# Fitting an antibody Fv to a bacterial immunity protein

This site on an immunity protein from the Klebsiella/Raoultella group poses a mixed chemical problem. Its helices and loops present aliphatic and aromatic side chains beside charged and polar groups, so a binder must cover nonpolar surface while compensating the polar atoms it takes out of water.

Target sequence: MSDIELERFKTMLREESIDDLLTALAYKMPLHRLDPLIIRGRTEHITNSELIESFDRLYKAGILMTGENGQVVKGPKWVEPEFVKTEKYFPHPR

Starting Fv: VH: QVQLQQSGDDLVKPGASVKLSCKASGYDFTHYQIDWIKQRPGQGLEWIGRILTQNGQTYYNEIFKGKATLTVDISSSTAYIQLSSLSSEDSAVYFCARGIQFFHVLLYWGQGTSVTVSS VL: DIQMTQSPASLSASVGETVTITCRTSGDIDNALAWYQQKQGKSPQLLVYNADRLMDGVPSRFSGSGSVTQYTLKISSLQPEDFGNYYCQHLNPNTSTFGGGTKVEIK

Predicted complex (target, then binder):
């Protein structure tokens, strides 16, 4: 990972909403790894309740769901967050 | 407000079976798993198993295979544990608990159901 | 499967003391560990998850630490309400395991 890509990843963690970060990342990694990334990436204090409530909202909305092996997967109403659609932080290198 | 309301305590005879219930409210039942935990008097917590409520997939602690059967009724938002061939070693409090996310910590616990197997 | 060895099985301490409870695992669990408190006749309550992440409302005198196969719950300046039983738990999507428990008693 280049220094530019790492800095963009940190900026993403700092600036995007918790809901959008979970939508983009929670199906890609276990929460016990994602939780510290979000906590360390934010300038403000993030409570457990804020993370839990964000996750509950996304489940209720059908954006995330539990897969057949207990993992988080994309739900039937999953939609790319705007920062992913526009490639704000990670333009495709292709 | 998430609540797990467990069925009342049971007094049962050796060799019988018992079916305990755990009724969930305050959330969409199919979004989270339910775990079952045994605690004998004065003893520690023993994880019995987990059921994924959306599809009925179960995972068991090996020592409870053949003893415990986990099921759900989605229409009533209720999880069940059936204990078979009861003996004095099955006398315990049985808890149901729900996780808070996909990493399976148990934030919400039922009040527990005491099962007493009498001779 | 991961085995959890919790120590000590019991301890006695005075109010104001600092106590430490240890959970050893048979393999690397990648910080996927929680700590629970259970008071007499009550359901367990979650204190810490992901080895070191304190739940909202849990007093800051509680702290979790550790990595790989050794994890610790520390209670600084023990209070009367802290007496009870403590359990570690391995967090696994398929199966789970609790440690044997630690009874914390007033001296």
């Amino acid at each position: 990972m280049s220094d530019i890509e790492l800095e963009r990843f940190k900026t993403m963690l700092r600036e995007e909403s918790i809901d959008d970060l979970l939508t983009a990342l929670a199906y890609k990694m276990p929460l016990h790894r994602l939780d510290p990334l979000i906590i360390r990436g934010r300038t403000e204090h993030i409570t457990n309740s804020e993370l839990i409530e964000s996750f509950d909202r996304l489940y209720k909305a059908g954006i995330l769901m539990t897969g057949e092996n207990g993992q988080v997967v994309k739900g039937p109403k999953w939609v790319e967050p705007e920062f992913v659609k526009t490639e704000k932080y990670f333009p495709h290198p292709r | 407000q998430v609540q797990l309301q467990q069925s009342g305590d049971d007094l049962v005879k050796p060799g019988a079976s018992v079916k305990l219930s755990c009724k969930a409210s305050g959330y969409d039942f199919t979004h989270y798993q339910i775990d079952w935990i045994k605690q004998r008097p004065g003893q520690g917590l023993e994880w019995i198993g987990r059921i994924l409520t959306q599809n009925g997939q179960t995972y068991y602690n090996e020592i409870f295979k053949g003893k415990a059967t986990l099921t759900v009724d989605i229409s009533s938002s209720t999880a069940y544990i059936q204990l078979s061939s009861l003996s004095s070693e099955d006398s315990a409090v049985y808890f149901c608990a729900r996780g808070i996310q996909f990493f399976h910590v148990l934030l919400y616990w039922g009040q527990g159901t005491s099962v007493t197997v009498s001779s | 499967d991961i085995q959890m060895t919790q120590s000590p099985a019991s301890l006695s301490a005075s109010v104001g003391e600092t106590v430490t409870i240890t959970c050893r695992t048979s393999g690397d669990i990648d910080n996927a560990l929680a700590w629970y408190q259970q008071k007499q006749g009550k359901s367990p309550q979650l204190l810490v998850y992901n080895a070191d992440r304190l739940m909202d409302g849990v007093p800051s005198r509680f702290s979790g630490s550790g990595s790989v196969t050794q994890y610790t719950l520390k209670i600084s300046s023990l209070q009367p309400e802290d007496f009870g039983n403590y359990y570690c738990q391995h967090l696994n999507p398929n199966t789970s395991t609790f440690g044997g428990g630690t009874k914390v008693e007033i001296k």

HC and LC mark the binder's heavy and light chains, each numbered sequentially. Every structure and binding outcome here comes from computation rather than measurement. Each mutant is compared with the baseline, the best design up to that point.

## 1. LC R53K

LC Arg53, in CDR-L2, forms a salt bridge with target Asp35 and rests against Ile39. The lysine mutant is predicted to bind far worse. It cannot be placed reliably on the target, so its contacts are unknown. Since the charge is conserved, arginine's reach or its flat guanidinium group probably matters.

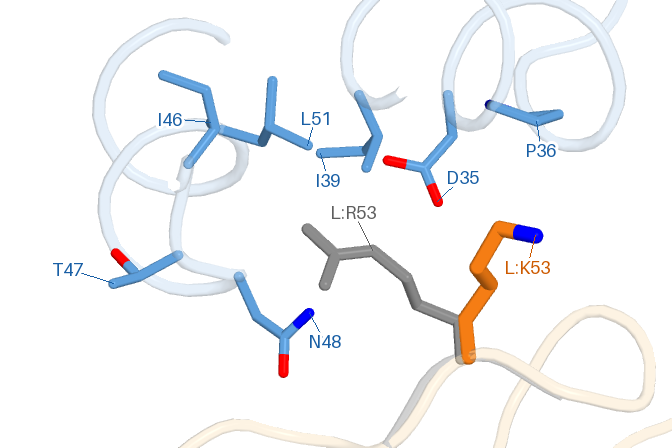
LC R53K, laid onto the baseline pose near target Asp35 and Ile39, with the old side chain gray, the new one orange and target residues blue. Dashes in these pictures mark polar contacts in a single prediction; only those that persist from model to model count as bonds in the text.

## 2. HC L52V/L107V

HC Leu52, in CDR-H2, lies against target Asn69 and Gly70, while HC Leu107, in CDR-H3, grazes target Ile52. Shortening both is predicted to destabilize the complex. HC Val52 only brushes the target, HC Val107 makes no lasting contact, and HC Gln54 loses contacts with target Thr66 and Gly67. Lost reach is a plausible cause, though neither edit is isolated.

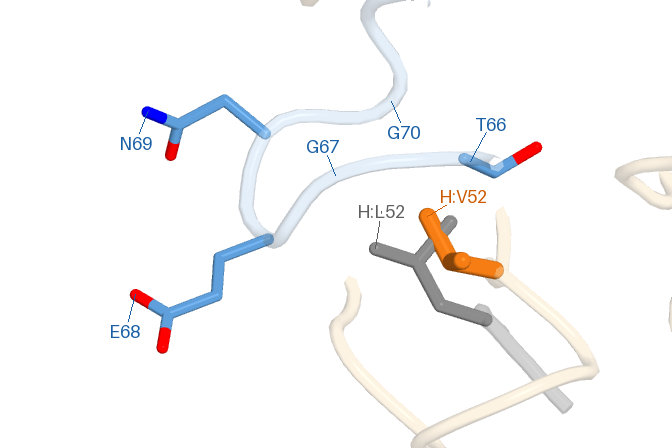
HC L52V beside target Thr66, Gly67, Asn69 and Gly70.

## 3. HC I100H

In CDR-H3, HC Ile100 contacts target Ile52. The histidine mutant scores above the baseline and replaces it. The imidazole lies against target Phe55 and hydrogen-bonds to Asp56, while neighboring HC Gln101 and Phe102 gain contacts. A polar ring seems to suit this meeting of aromatic and acidic side chains.

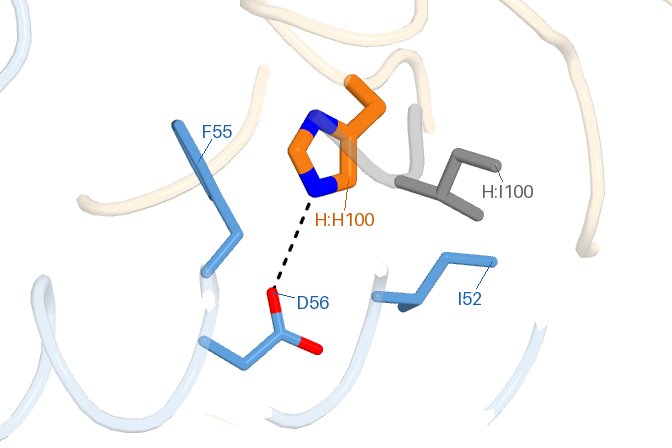
HC I100H with target Ile52, Phe55 and Asp56.

## 4. LC R53Y

Besides meeting target Asp35 and Ile39, LC Arg53 now hydrogen-bonds to the backbone of target Ile46. With tyrosine here, the Fv is less likely to bind, by the model. The phenol touches target Pro36 and Ile39 and hydrogen-bonds to Arg40, but this apparently fails to repay the lost salt bridge and backbone bond.

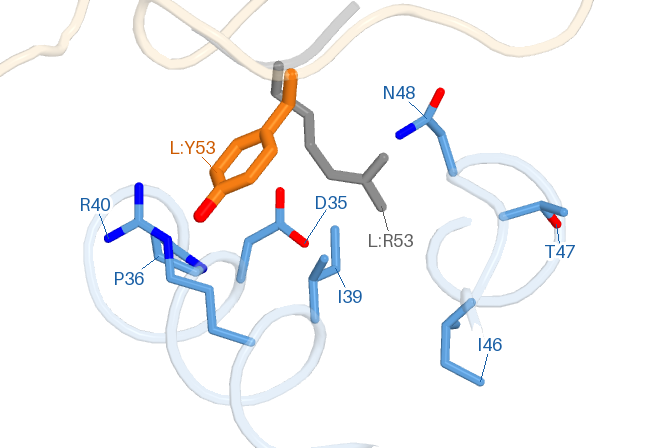
LC R53Y among target Asp35, Pro36, Ile39 and Arg40.

## 5. HC Y59F/LC D56E

HC Tyr59, in CDR-H2, hydrogen-bonds to the backbone of target Asn69, and LC Asp56, in CDR-L2, bonds to target Asn48 and Ser49. The double mutant scores below the baseline. HC Phe59, lacking the hydroxyl, loses its bond. The longer LC Glu56 gains a bond to target Thr47 but loses some contact with Asn48. Either disturbance could be responsible.

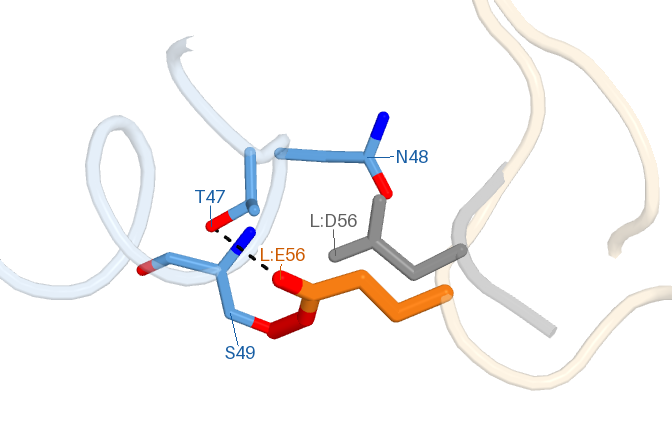
LC D56E next to target Thr47, Asn48 and Ser49.

## 6. HC H100S

HC His100 spans target Phe55 and Asp56. The serine mutant is predicted to bind worse. Its side chain makes neither contact and only skims target Ile52, suggesting that polarity without sufficient size achieves little here.

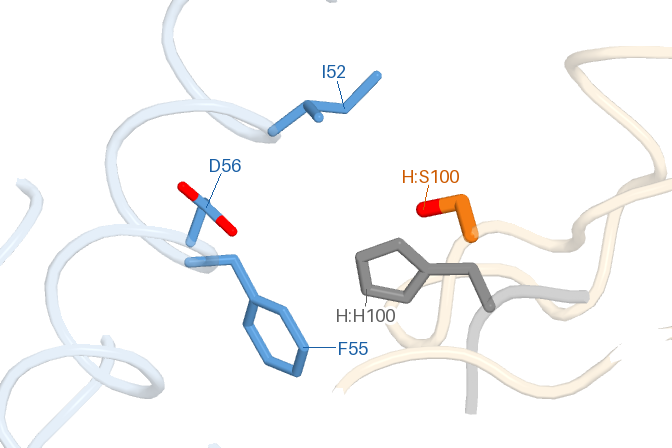
HC H100S with target Ile52, Phe55 and Asp56.

## 7. HC F102Y

HC Phe102, in CDR-H3, sits in a nonpolar pocket of target Ala26, Pro30, Leu31, Leu34, Phe55 and Val72. Adding a hydroxyl is predicted to stabilize the complex, and the edit is carried forward. Tyrosine keeps all these contacts except Leu34 and hydrogen-bonds to the backbone of target Met29. The gain probably comes from satisfying a backbone group while still filling the pocket.

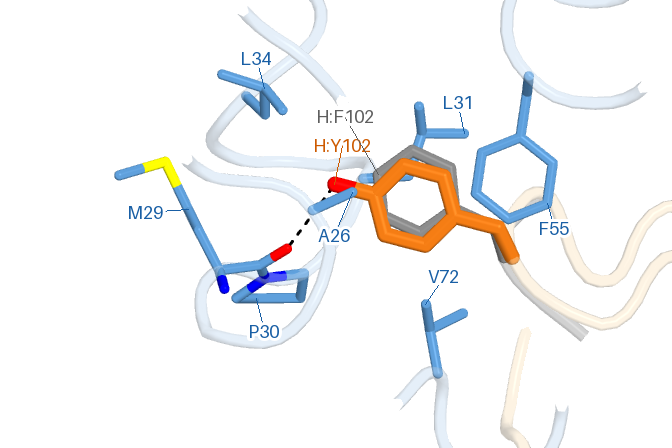
HC F102Y among target Met29, Leu31, Phe55 and Val72.

## 8. HC D28T/LC A32V

HC Asp28, in CDR-H1, has no persistent target contact, whereas LC Ala32, in CDR-L1, touches target His32. By the model, this mutant is more likely to bind, and it becomes the baseline. LC Val32 still meets target His32, and HC Thr28 remains unengaged. Elsewhere, HC His31 and Tyr32 gain contacts with target Lys60 and Phe55, respectively, while HC His100 loses its bond to target Asp56. Added nonpolar surface or the removed charge may help, but the two cannot be separated.

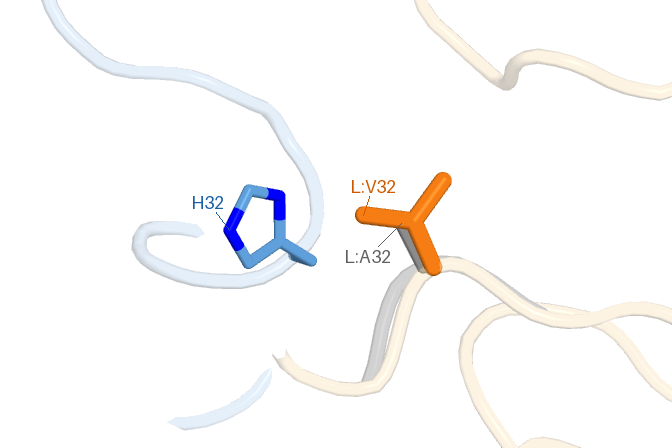
LC A32V beside target His32.

## 9. HC Y102F/F103Y

HC Tyr102 bonds to the target Met29 backbone, and HC Phe103 nestles against target Leu31, Leu51 and Ile52. Swapping the two residues is predicted to destabilize the complex greatly. The Met29 bond disappears, and HC Tyr103 retains only target Ile52. Undoing the earlier gain at position 102 likely explains part of the loss, and a hydroxyl among aliphatic side chains may add to it.

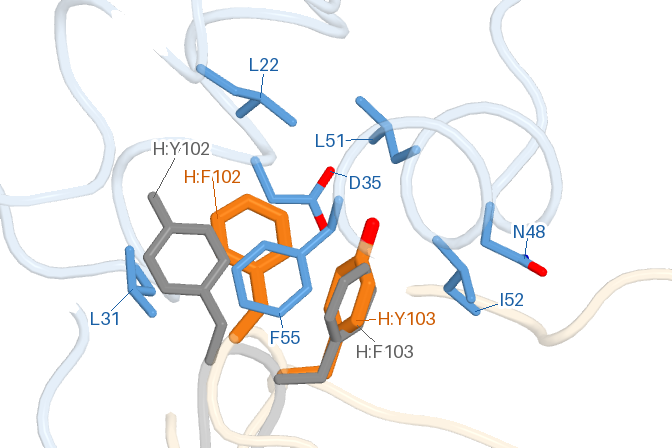
HC Y102F/F103Y with target Leu22, Leu31, Leu51, Ile52 and Phe55.

## 10. HC Q54N

HC Gln54, in CDR-H2, touches target Thr66 and hydrogen-bonds to the Gly67 backbone. The asparagine mutant scores about level with the baseline, which is retained. The shorter amide still touches target Thr66 and bonds to that residue's backbone instead, apparently an even trade.

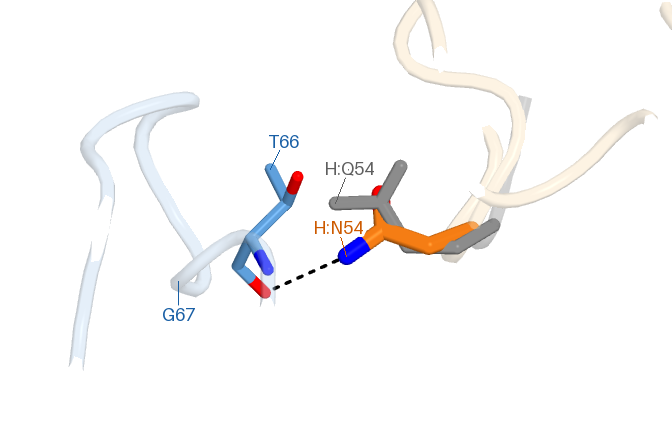
HC Q54N beside target Thr66 and Gly67.

## 11. LC Y49W

The framework residue LC Tyr49 leans on target Leu31 and Asn48. The tryptophan mutant is predicted to bind about equally well, and tyrosine stays. The indole keeps both contacts, reaches target Asp35 and hydrogen-bonds to Asn48. The LC Asp56 backbone loses its own bond to that asparagine, perhaps offsetting the gains.

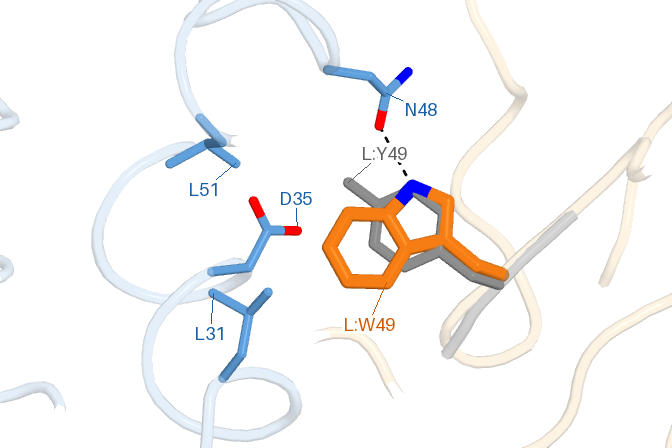
LC Y49W with target Leu31, Asp35 and Asn48.

## 12. HC Y102R

HC Tyr102 fills the pocket around target Leu31, Phe55 and Val72. With arginine in its place, the model finds the Fv far less likely to bind. No dependable bound arrangement emerges, so contacts cannot explain the result. Burying a charge among these nonpolar residues would presumably be costly.

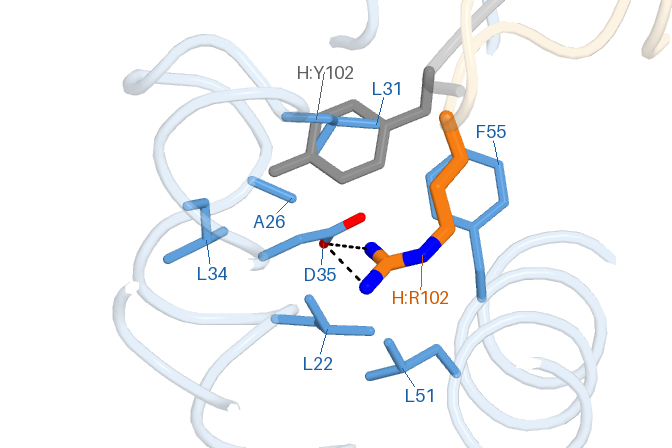
HC Y102R near target Ala26, Leu31, Leu34 and Phe55.

## 13. LC Y49L

Leucine replaces the ring of LC Tyr49, which contacts target Leu31 and Asn48. This mutant scores below the baseline. LC Leu49 keeps target Asn48 but no longer reaches Leu31. Since tyrosine and tryptophan both span the two, a broad aromatic side chain appears to be the useful feature.

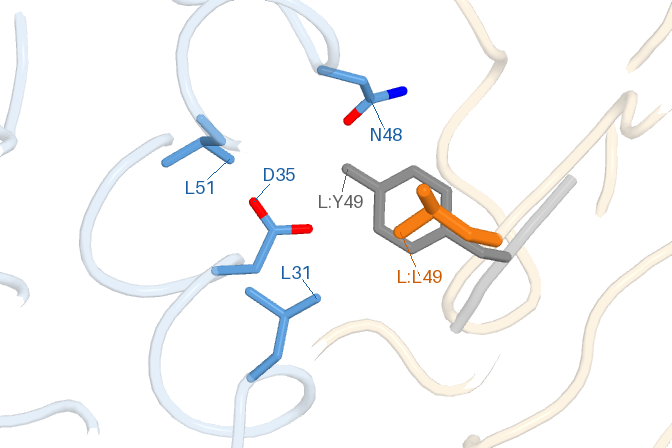
LC Y49L with target Leu31, Asp35 and Asn48.

## 14. HC Y102V

HC Tyr102 combines extensive pocket contact with its bond to target Met29. The valine mutant is predicted to bind far worse. It still touches target Leu31, Phe55 and Val72, but gives up Ala26, Pro30 and the hydrogen bond. Nonpolar character alone seems insufficient without a ring's length and volume.

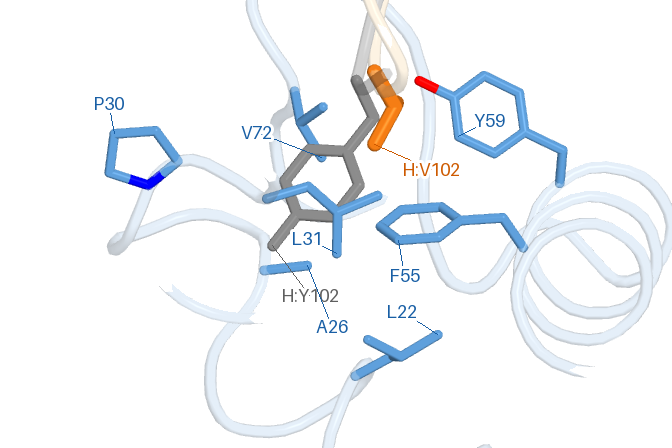
HC Y102V among target Ala26, Pro30, Leu31, Phe55 and Val72.

## 15. HC Q101P

HC Gln101, in CDR-H3, contacts target Phe55 and hydrogen-bonds to target Tyr59 and Thr66. Proline is predicted to stabilize the complex and is kept. It gives up those bonds and rests against target Tyr59, while HC His100 regains its bond to target Asp56, and HC Tyr59 its bond to target Asn69. Proline may hold the loop in a favorable shape, although contacts alone cannot establish this.

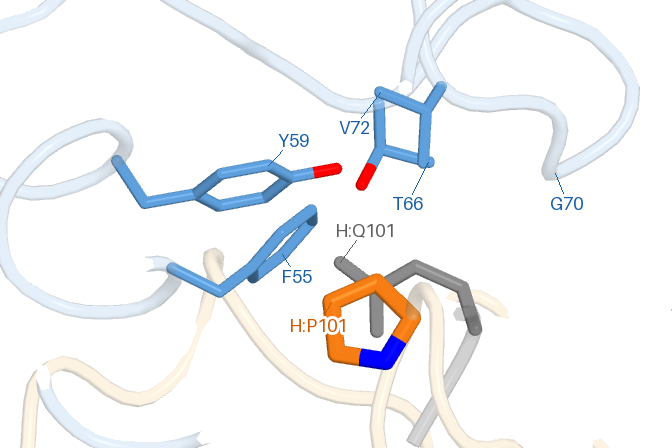
HC Q101P near target Phe55, Tyr59 and Thr66.

## What the predictions favor

The best design carries HC D28T/I100H/Q101P/F102Y and LC A32V. It is predicted to bind far better than the starting Fv, with a confidently modelled interface.

Final Fv: VH: QVQLQQSGDDLVKPGASVKLSCKASGYTFTHYQIDWIKQRPGQGLEWIGRILTQNGQTYYNEIFKGKATLTVDISSSTAYIQLSSLSSEDSAVYFCARGHPYFHVLLYWGQGTSVTVSS VL: DIQMTQSPASLSASVGETVTITCRTSGDIDNVLAWYQQKQGKSPQLLVYNADRLMDGVPSRFSGSGSVTQYTLKISSLQPEDFGNYYCQHLNPNTSTFGGGTKVEIK

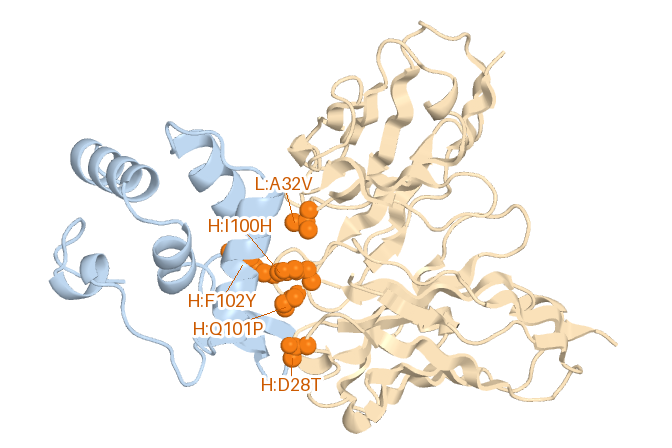
The final complex, with the target pale blue, the binder pale orange and side chains that differ from the start as orange spheres.

The predictions favor an interface built around CDR-H3. HC position 102 needs an aromatic ring for the target's nonpolar pocket, preferably tyrosine, which also reaches the target Met29 backbone. Beside it, they favor histidine at HC 100 and proline at HC 101, with HC Phe103 retained against target Leu31, Leu51 and Ile52.

On the light chain, the preferences are LC Arg53 opposite target Asp35 and a large aromatic residue at LC 49. LC Val32 and HC Thr28 are supported only as a pair, while HC 54 accepts either amide.

The predictions argue against valine or arginine at HC 102, serine at HC 100, leucine at LC 49, and tyrosine or even lysine at LC 53. Paired edits also suggest caution in shortening HC Leu52 and Leu107, adding a hydroxyl to HC Phe103, or disturbing the hydrogen bonds of HC Tyr59 and LC Asp56.